# Fitting a minibinder to a YcxB family protein

The surface this binder covers, on a YcxB family protein from *Thalassotalea*, spans a group of strands and a hydrophobic helical face bordered by charged side chains. The 68-residue minibinder lays its N-terminal loop along the strands and two helices across that face.

Target sequence: MKFEHTFTLDKAHYQECFEQSDHLRQQGPKRYIKAVFLFALGFFISAANIEKLSGHLGYFFYVLGLVEILSVRFAKGWWVTRQMFSKAAGNEVALTIDQEGIHTKSDFVDNLLTWSDISASEVTDKGLILLLKVGGTSYLSRSVLSEQSYQFIVDKTTP

Starting binder: RRRRFDFFFTYDDEDDFFFFLFRFFFLAFLYFKSTGGPNDEDVRVFIAIAVVMFSVFYRYLRRRRRRR

Modelled complex:
Amino acid sequence: MKFEHTFTLDKAHYQECFEQSDHLRQQGPKRYIKAVFLFALGFFISAANIEKLSGHLGYFFYVLGLVEILSVRFAKGWWVTRQMFSKAAGNEVALTIDQEGIHTKSDFVDNLLTWSDISASEVTDKGLILLLKVGGTSYLSRSVLSEQSYQFIVDKTTP
Amino acid sequence: RRRRFDFFFTYDDEDDFFFFLFRFFFLAFLYFKSTGGPNDEDVRVFIAIAVVMFSVFYRYLRRRRRRR
Repeated sequence: MKFEHTFTLDKAHYQECFEQSDHLRQQGPKRYIKAVFLFALGFFISAANIEKLSGHLGYFFYVLGLVEILSVRFAKGWWVTRQMFSKAAGNEVALTIDQEGIHTKSDFVDNLLTWSDISASEVTDKGLILLLKVGGTSYLSRSVLSEQSYQFIVDKTTP
Repeated sequence: RRRRFDFFFTYDDEDDFFFFLFRFFFLAFLYFKSTGGPNDEDVRVFIAIAVVMFSVFYRYLRRRRRRR
């Protein structure tokens, strides 16, 4: 059984990918713990008045903490922008799903993700998240797949 | 063989750590340039923090890279 699909790695695709996988990212105030630590460090250095350290070293850590807050606040936009700078971005991708796995071909990539490389799948509102054994995740939009290919992938990735 | 793919999407905490390191060292470079150069104790603080960050990240990666 063999399924073939094509889609484009555009900004909307990466935005959907981020939105559908966002629950796997750390949520809530714990996202800011690095920033809190950096502010606390800046305050301690400034308040301790350590003679051998520069008097303005604390401000470096305050600025770093602020940058970290901005990184958390704008995480989606930053992540999508990084993906759009990749060589593959903007290219049409041919997806072939068969008994071996998922073959991905574009002008820059020819790769095979075997079923043994995938530890599990997670169904989302708009697609399917594939959890990889080596770490990381891959996302397949339901809009790219047929119902038959979607179910085939689910059957192959369910224990 | 490279097992990572970089074409249609991948989420990976390693990328987040490397960009945090980049921000840390970039801002440290700007700090040293604007203050006319580091003194020895400022450098020791930066090195100590860098060592702690790598140690924490390495232990995180070992836990995450659990094999089958």

Every structure and binding effect here is computed, and nothing is measured. Each candidate edits the incumbent, the best design so far, and its edits carry forward only if predicted affinity increases. Edited residues always belong to the binder.

## Candidate 1

Q: What does Asp42→Ala/Arg68→Ala do? Asp42, in helix 2, hydrogen-bonds to target Ser54, while terminal Arg68 only grazes the target.

A: Predicted affinity decreases, and no reliable pose emerges. Losing the Ser54 bonds is a plausible cause, though neither edit is tested alone.

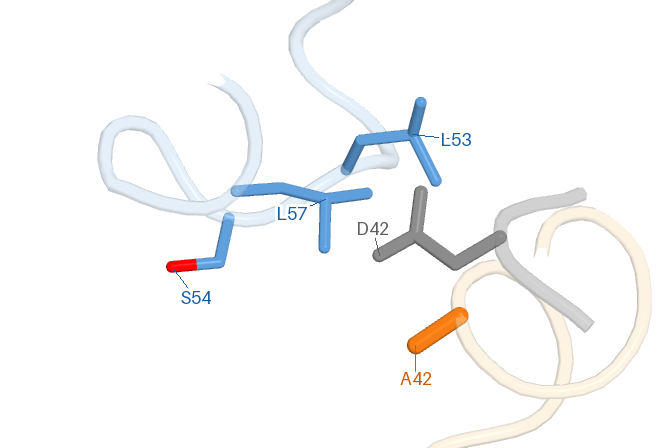
Asp42→Ala, old side chain gray and new orange, with target Leu53, Ser54 and Leu57 in blue. Only one of the repeated predictions is pictured each time, with dashes for its possible hydrogen bonds; a bond that most other predictions lack is treated as absent in the text.

## Candidate 2

Q: Phe19, in helix 1, rests against target Trp78 and Arg82. How does Phe19→Asp fare?

A: Computed binding goes up, making this the incumbent. Asp19 forms a salt bridge with Arg82, which apparently prefers an opposite charge to an aromatic ring.

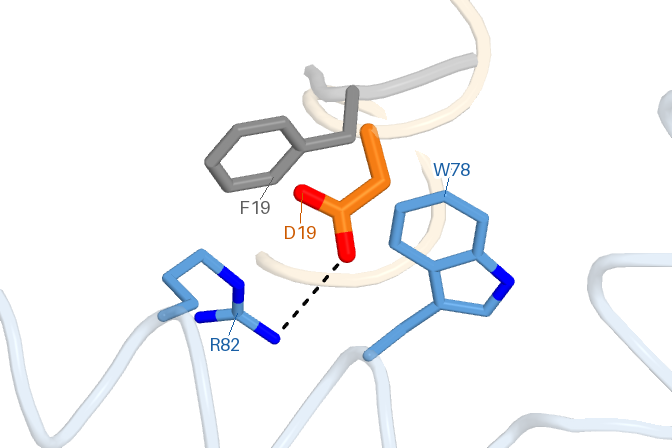
Phe19→Asp beside target Trp78 and Arg82.

## Candidate 3

Q: What about Asp15→Ala/Arg23→Tyr in helix 1? Asp15 brushes target Arg82, while Arg23 lies against target Val67 and pairs with Glu68.

A: Predicted affinity decreases. The binder's placement becomes uncertain, perhaps because tyrosine cannot replace the salt bridge.

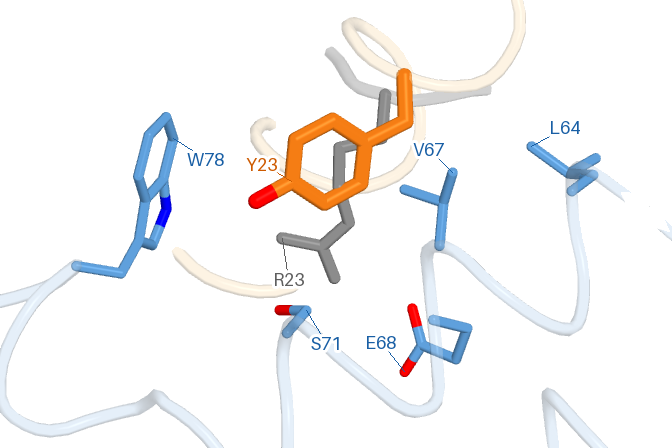
Arg23→Tyr near target Val67, Glu68 and Ser71.

## Candidate 4

Q: Phe57, in helix 2, has no lasting target contact. Does Phe57→Glu matter?

A: Computed binding stays about level, so Phe57 remains. Glu57 pairs with target Lys34, but the cost of stripping water from both charges may cancel the benefit.

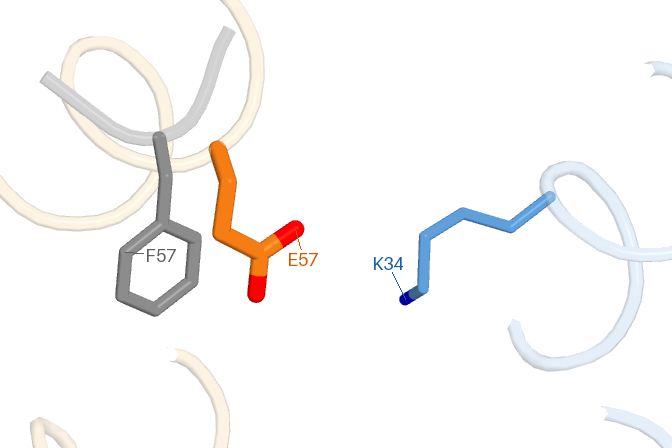
Phe57→Glu with target Lys34, the old binder overlaid on the new pose.

## Candidate 5

Q: Loop residue Phe8 nestles among target Leu95, Thr104, Ser138 and Leu140. What follows from Phe8→Met?

A: Predicted affinity hardly moves, and the incumbent stands. Of those partners Met8 keeps only Ser138, suggesting the ring is dispensable.

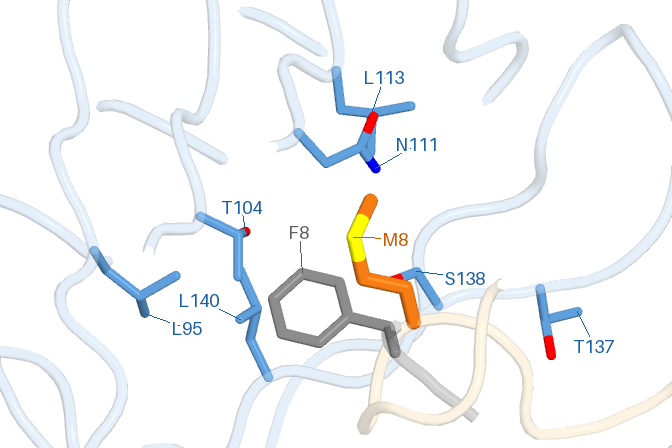
Phe8→Met among target Leu95, Thr104, Ser138 and Leu140.

## Candidate 6

Q: In helix 2, Phe46 meets target Leu57 and Phe60. How does Phe46→Ile compare?

A: Predicted affinity increases, and the edit is kept. Ile46 retains both partners, while binder Ile49 gains target Leu41 and binder Met53 gains target Phe37 and Leu38. The smaller side chain may let the helix settle better.

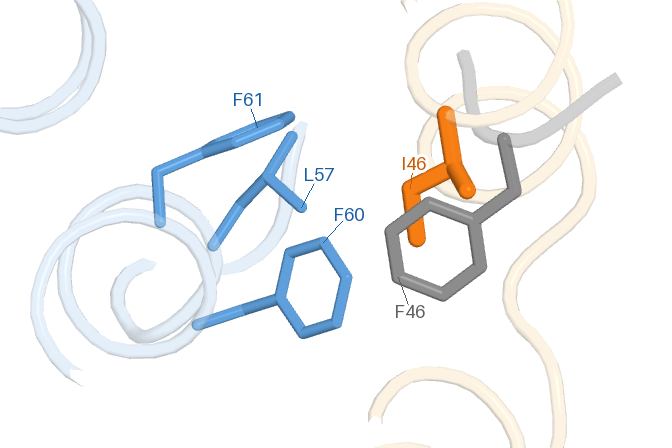
Phe46→Ile against target Leu57, Phe60 and Phe61.

## Candidate 7

Q: What comes of Phe7→Tyr/Thr10→Ala in the loop? Binder Phe7 contacts a target patch including Leu9 and Val93; Thr10 touches target Cys17 and Tyr139 and hydrogen-bonds to Arg25 and Thr137.

A: Computed binding goes up, and both edits carry forward. Tyr7 has no stable partner here, but Ala10 bonds backbone to backbone with target Thr137. A small residue may ease strand-like pairing, though the credit cannot be divided.

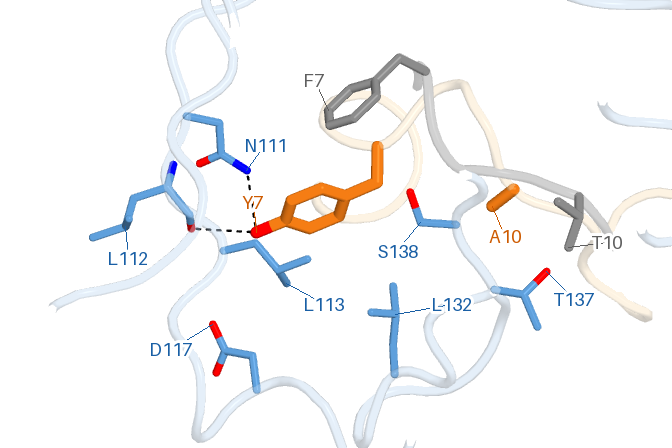
Phe7→Tyr/Thr10→Ala near target Asn111 and Thr137, the old binder overlaid on the new pose.

## Candidate 8

Q: Ala10 now adjoins target Thr137, and Leu27 in helix 1 covers target Leu64 and Val67. What does Ala10→Tyr/Leu27→Arg do?

A: Predicted affinity decreases sharply, leaving no trustworthy pose. Tyrosine could crowd the backbone pairing, arginine could push charge into a greasy patch, or both.

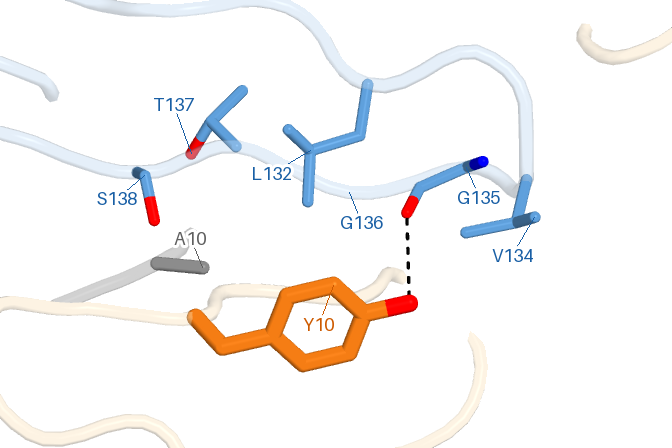
Ala10→Tyr beside target Gly136, Thr137 and Ser138.

## Candidate 9

Q: How does Asp6→Lys/Phe9→Tyr/Asp16→Glu fare? In the loop, Asp6 hydrogen-bonds to target Asn111 and Phe9 touches target Ser138; Asp16, in helix 1, lacks a consistent partner.

A: Computed binding goes up, giving a new incumbent. Lys6 loses the Asn111 bond, and Tyr9 and Glu16 merely skim the target, so the contacts do not explain the gain.

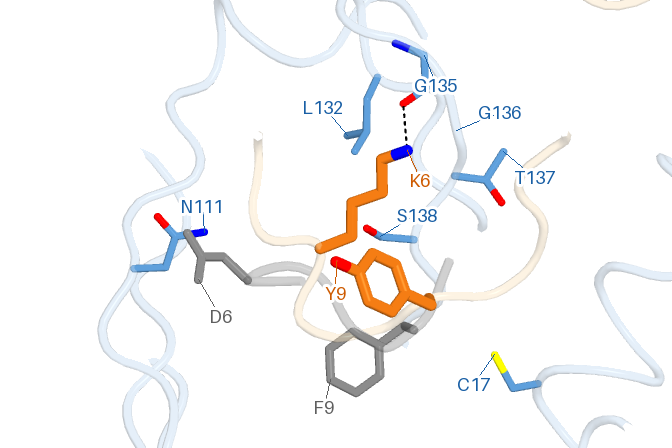
Asp6→Lys/Phe9→Tyr with target Cys17, Asn111, Thr137 and Ser138.

## Candidate 10

Q: What about Phe8→Met/Asn39→Pro? Phe8 sits among the target's strands, its backbone paired with Tyr139. Asn39, between the binder's helices, grazes target Lys52 and Ser54.

A: Predicted affinity increases, and both edits stay. Met8 keeps the pairing and adds a backbone hydrogen bond to target Ser138, while Pro39 rests on Ser54. Proline may stiffen the connecting loop, but Met8's earlier neutral result came in a different background, so either could contribute.

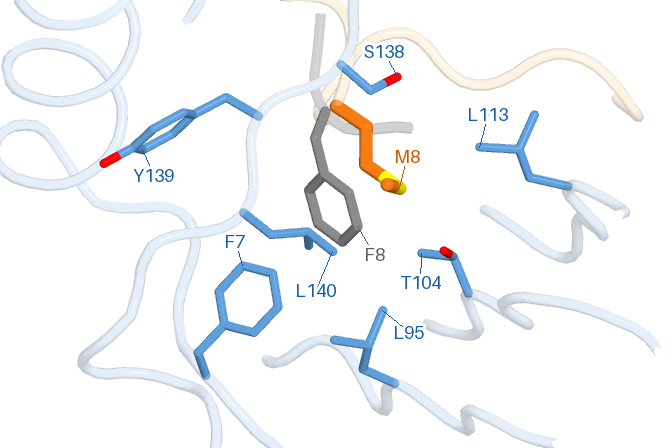
Phe8→Met beside target Ser138, Tyr139 and Leu140.

## Candidate 11

Q: In the N-terminal loop, Arg2 has no regular partner and Asp12 touches target Gly136. What happens with Arg2→Leu/Asp12→Phe?

A: Computed binding goes down. Neither newcomer engages the target, and binder Ala10 loses its backbone bond to target Thr137, a possible cause.

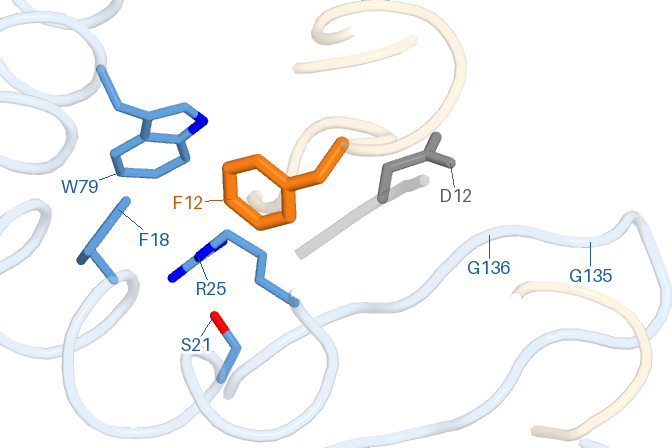
Asp12→Phe near target Arg25, Gly135 and Gly136.

## Candidate 12

Q: Does Arg1→Gly/Leu27→Phe/Met53→Leu shift anything? Terminal Arg1 is unengaged, Leu27 covers target Leu64 and Val67, and Met53 in helix 2 spans target Lys34, Phe37 and Leu38.

A: Predicted affinity is essentially unchanged. Phe27 adds target Val63 while Leu53 keeps only Phe37, so gain and loss may offset each other.

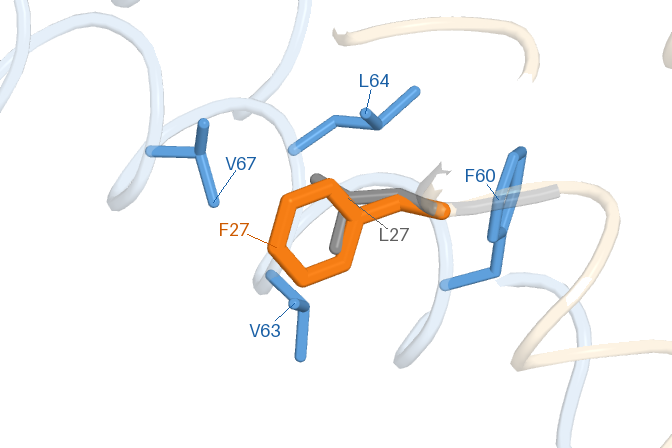
Leu27→Phe over target Val63, Leu64 and Val67.

## Candidate 13

Q: What results from Arg2→Pro/Phe5→Asp/Phe20→Met? Arg2 is unengaged, loop residue Phe5 lies on target Val109 and Asn111, and Phe20 in helix 1 meets target Lys34 and Glu68.

A: The trio decreases predicted affinity. Asp5 touches target Thr104 instead, and Met20 retains only Lys34. Lost aromatic packing at either site could be responsible.

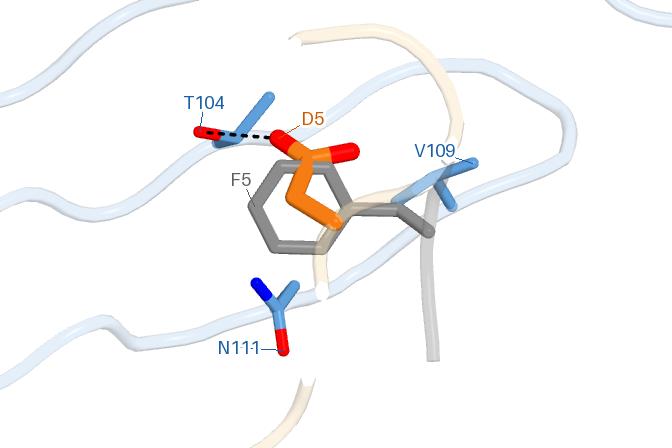
Phe5→Asp with target Thr104, Val109 and Asn111.

## Candidate 14

Q: Late in helix 2, Arg65 brushes target Val134 and Gly135. What does Arg65→Lys do?

A: Computed binding holds roughly steady. Lysine offers the same charge and similarly glancing contact, which probably explains the indifference.

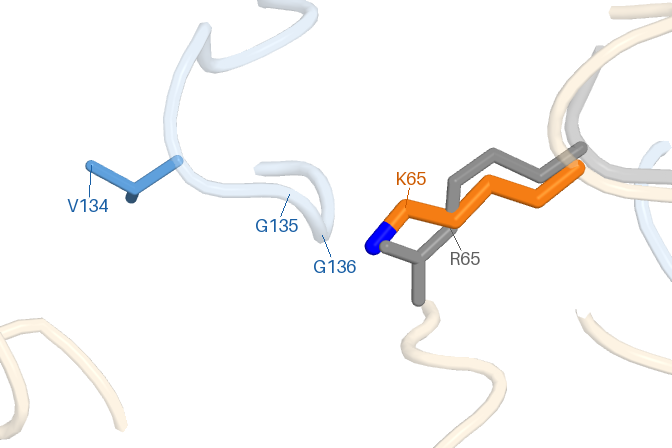
Arg65→Lys near target Val134, Gly135 and Gly136.

## Candidate 15

Q: How about Ala50→Phe/Met53→Leu in helix 2? Ala50 makes no persistent target contact, while Met53 spans target Lys34, Phe37 and Leu38.

A: Computed binding goes down steeply. Leu53 again keeps only Phe37, and Phe50 finds no partner. Since candidate 12 tolerates Leu53, suspicion leans toward the bulky Phe50 disturbing the binder's own packing.

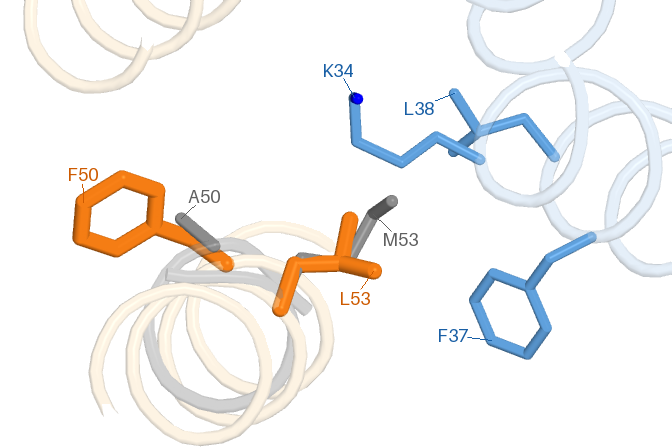
Ala50→Phe/Met53→Leu with target Lys34, Phe37 and Leu38.

## Candidate 16

Q: Phe5 lies on target Val109 and Asn111, and Leu27 on target Leu64 and Val67. Where does Phe5→His/Leu27→Phe land?

A: Predicted affinity roughly matches the incumbent's. His5 only grazes Asn111, while Phe27 again reaches target Val63, possibly another even trade.

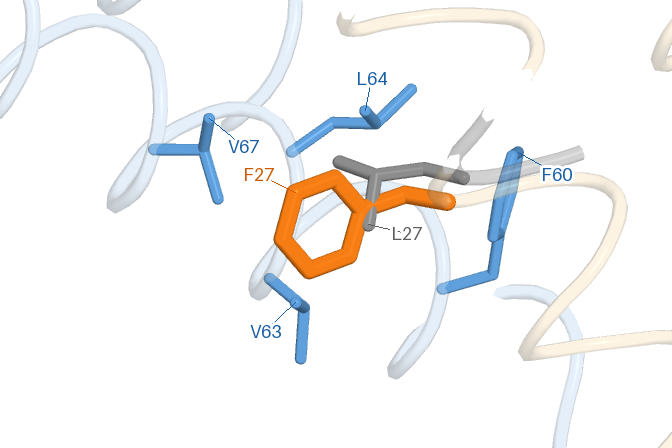
Leu27→Phe among target Phe60, Val63, Leu64 and Val67.

## Candidate 17

Q: What does Phe5→Pro/Asp19→Val/Phe24→Tyr bring? Phe5 covers target Val109 and Asn111; in helix 1, Asp19 pairs with target Arg82 and Phe24 touches target Leu64.

A: Predicted affinity decreases. Tyr24 adds target Phe61, but Pro5 loses Val109 and Val19 cannot form a salt bridge. Those losses may dominate, even though binder Glu16 now pairs with Arg82.

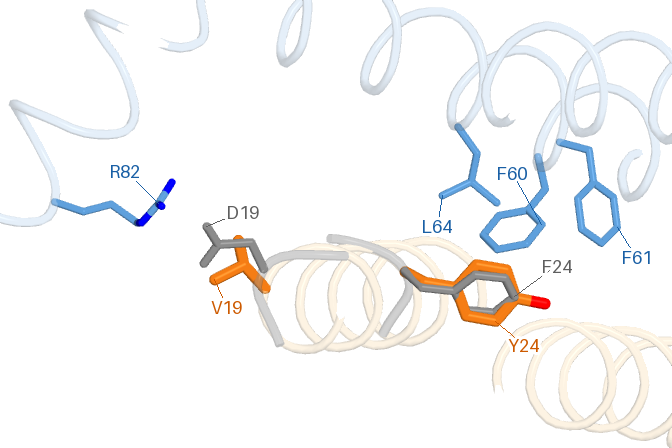
Asp19→Val/Phe24→Tyr with target Phe61, Leu64 and Arg82.

## Candidate 18

Q: Ala10 hydrogen-bonds through its backbone to target Arg25 and Thr137. How does Ala10→His fare?

A: Computed binding goes down. His10 leans on target Gly136 instead, and binder Met8 loses its backbone pairing with target Tyr139. The larger side chain seems to pry the loop off the strand.

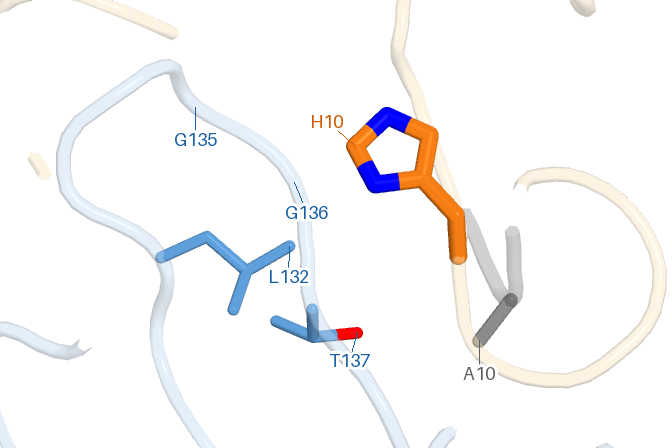
Ala10→His near target Gly136 and Thr137, the old binder overlaid on the new pose.

## Candidate 19

Q: What follows from Arg3→Lys/Arg23→Pro/Tyr60→Phe? Loop residue Arg3 skims target Asn111, Arg23 pairs with target Glu68, and Tyr60 in helix 2 hydrogen-bonds to target Gln26.

A: Predicted affinity decreases greatly, with no dependable pose. Proline probably disrupts helix 1 as well as removing the salt bridge, though losing the Tyr60 hydroxyl may also count.

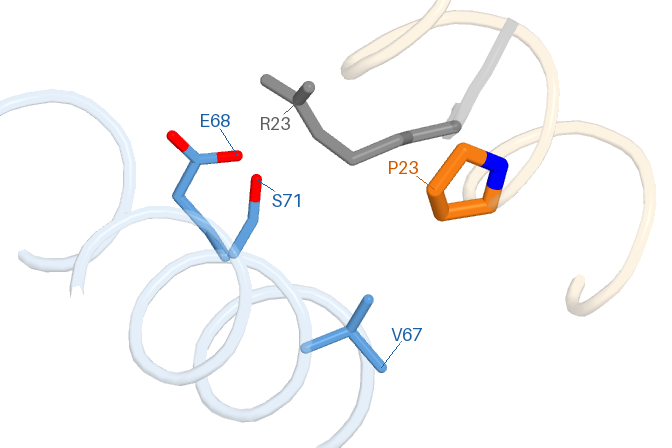
Arg23→Pro beside target Val67, Glu68 and Ser71.

## What this target wants

Candidate 10 is the overall best, with predicted affinity far above the start. It carries Asp6→Lys/Phe7→Tyr/Phe8→Met/Phe9→Tyr/Thr10→Ala/Asp16→Glu/Phe19→Asp/Asn39→Pro/Phe46→Ile.

Final binder: RRRRFKYMYAYDDEDEFFDFLFRFFFLAFLYFKSTGGPPDEDVRVIIAIAVVMFSVFYRYLRRRRRRR

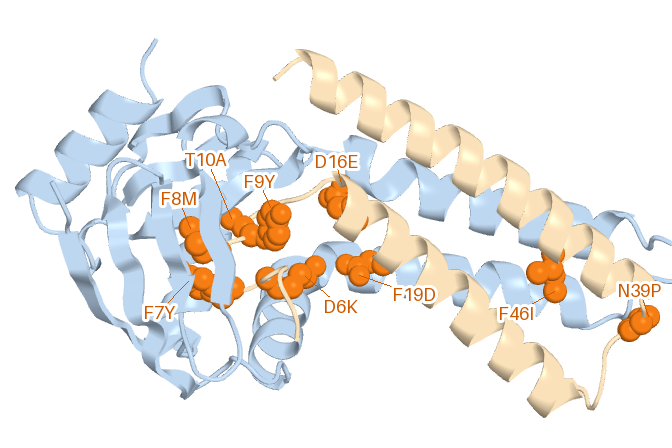
The final complex, target pale blue and binder pale orange, with side chains that differ from the start as orange spheres.

Along the strands, the predictions favor backbone pairing between binder positions 8, 10 and 11 and target Thr137 and Tyr139. Position 8 accepts methionine or phenylalanine, while position 10 does best with small alanine.

On the helical face, they favor hydrophobic side chains at binder positions 24, 27, 31, 45, 46, 49 and 53, covering the patch around target Phe37, Leu57, Phe60 and Leu64. Bigger is not reliably better: isoleucine beats phenylalanine at 46. Polar partners frame this patch, with binder Asp19, Arg23 and Asp42 meeting target Arg82, Glu68 and Ser54, respectively.

The predictions argue against bulk at binder position 10. Less firmly, because those edits come in combinations, they also discourage bulk at 50, charge at 27, proline within helix 1 and removal of those polar partners.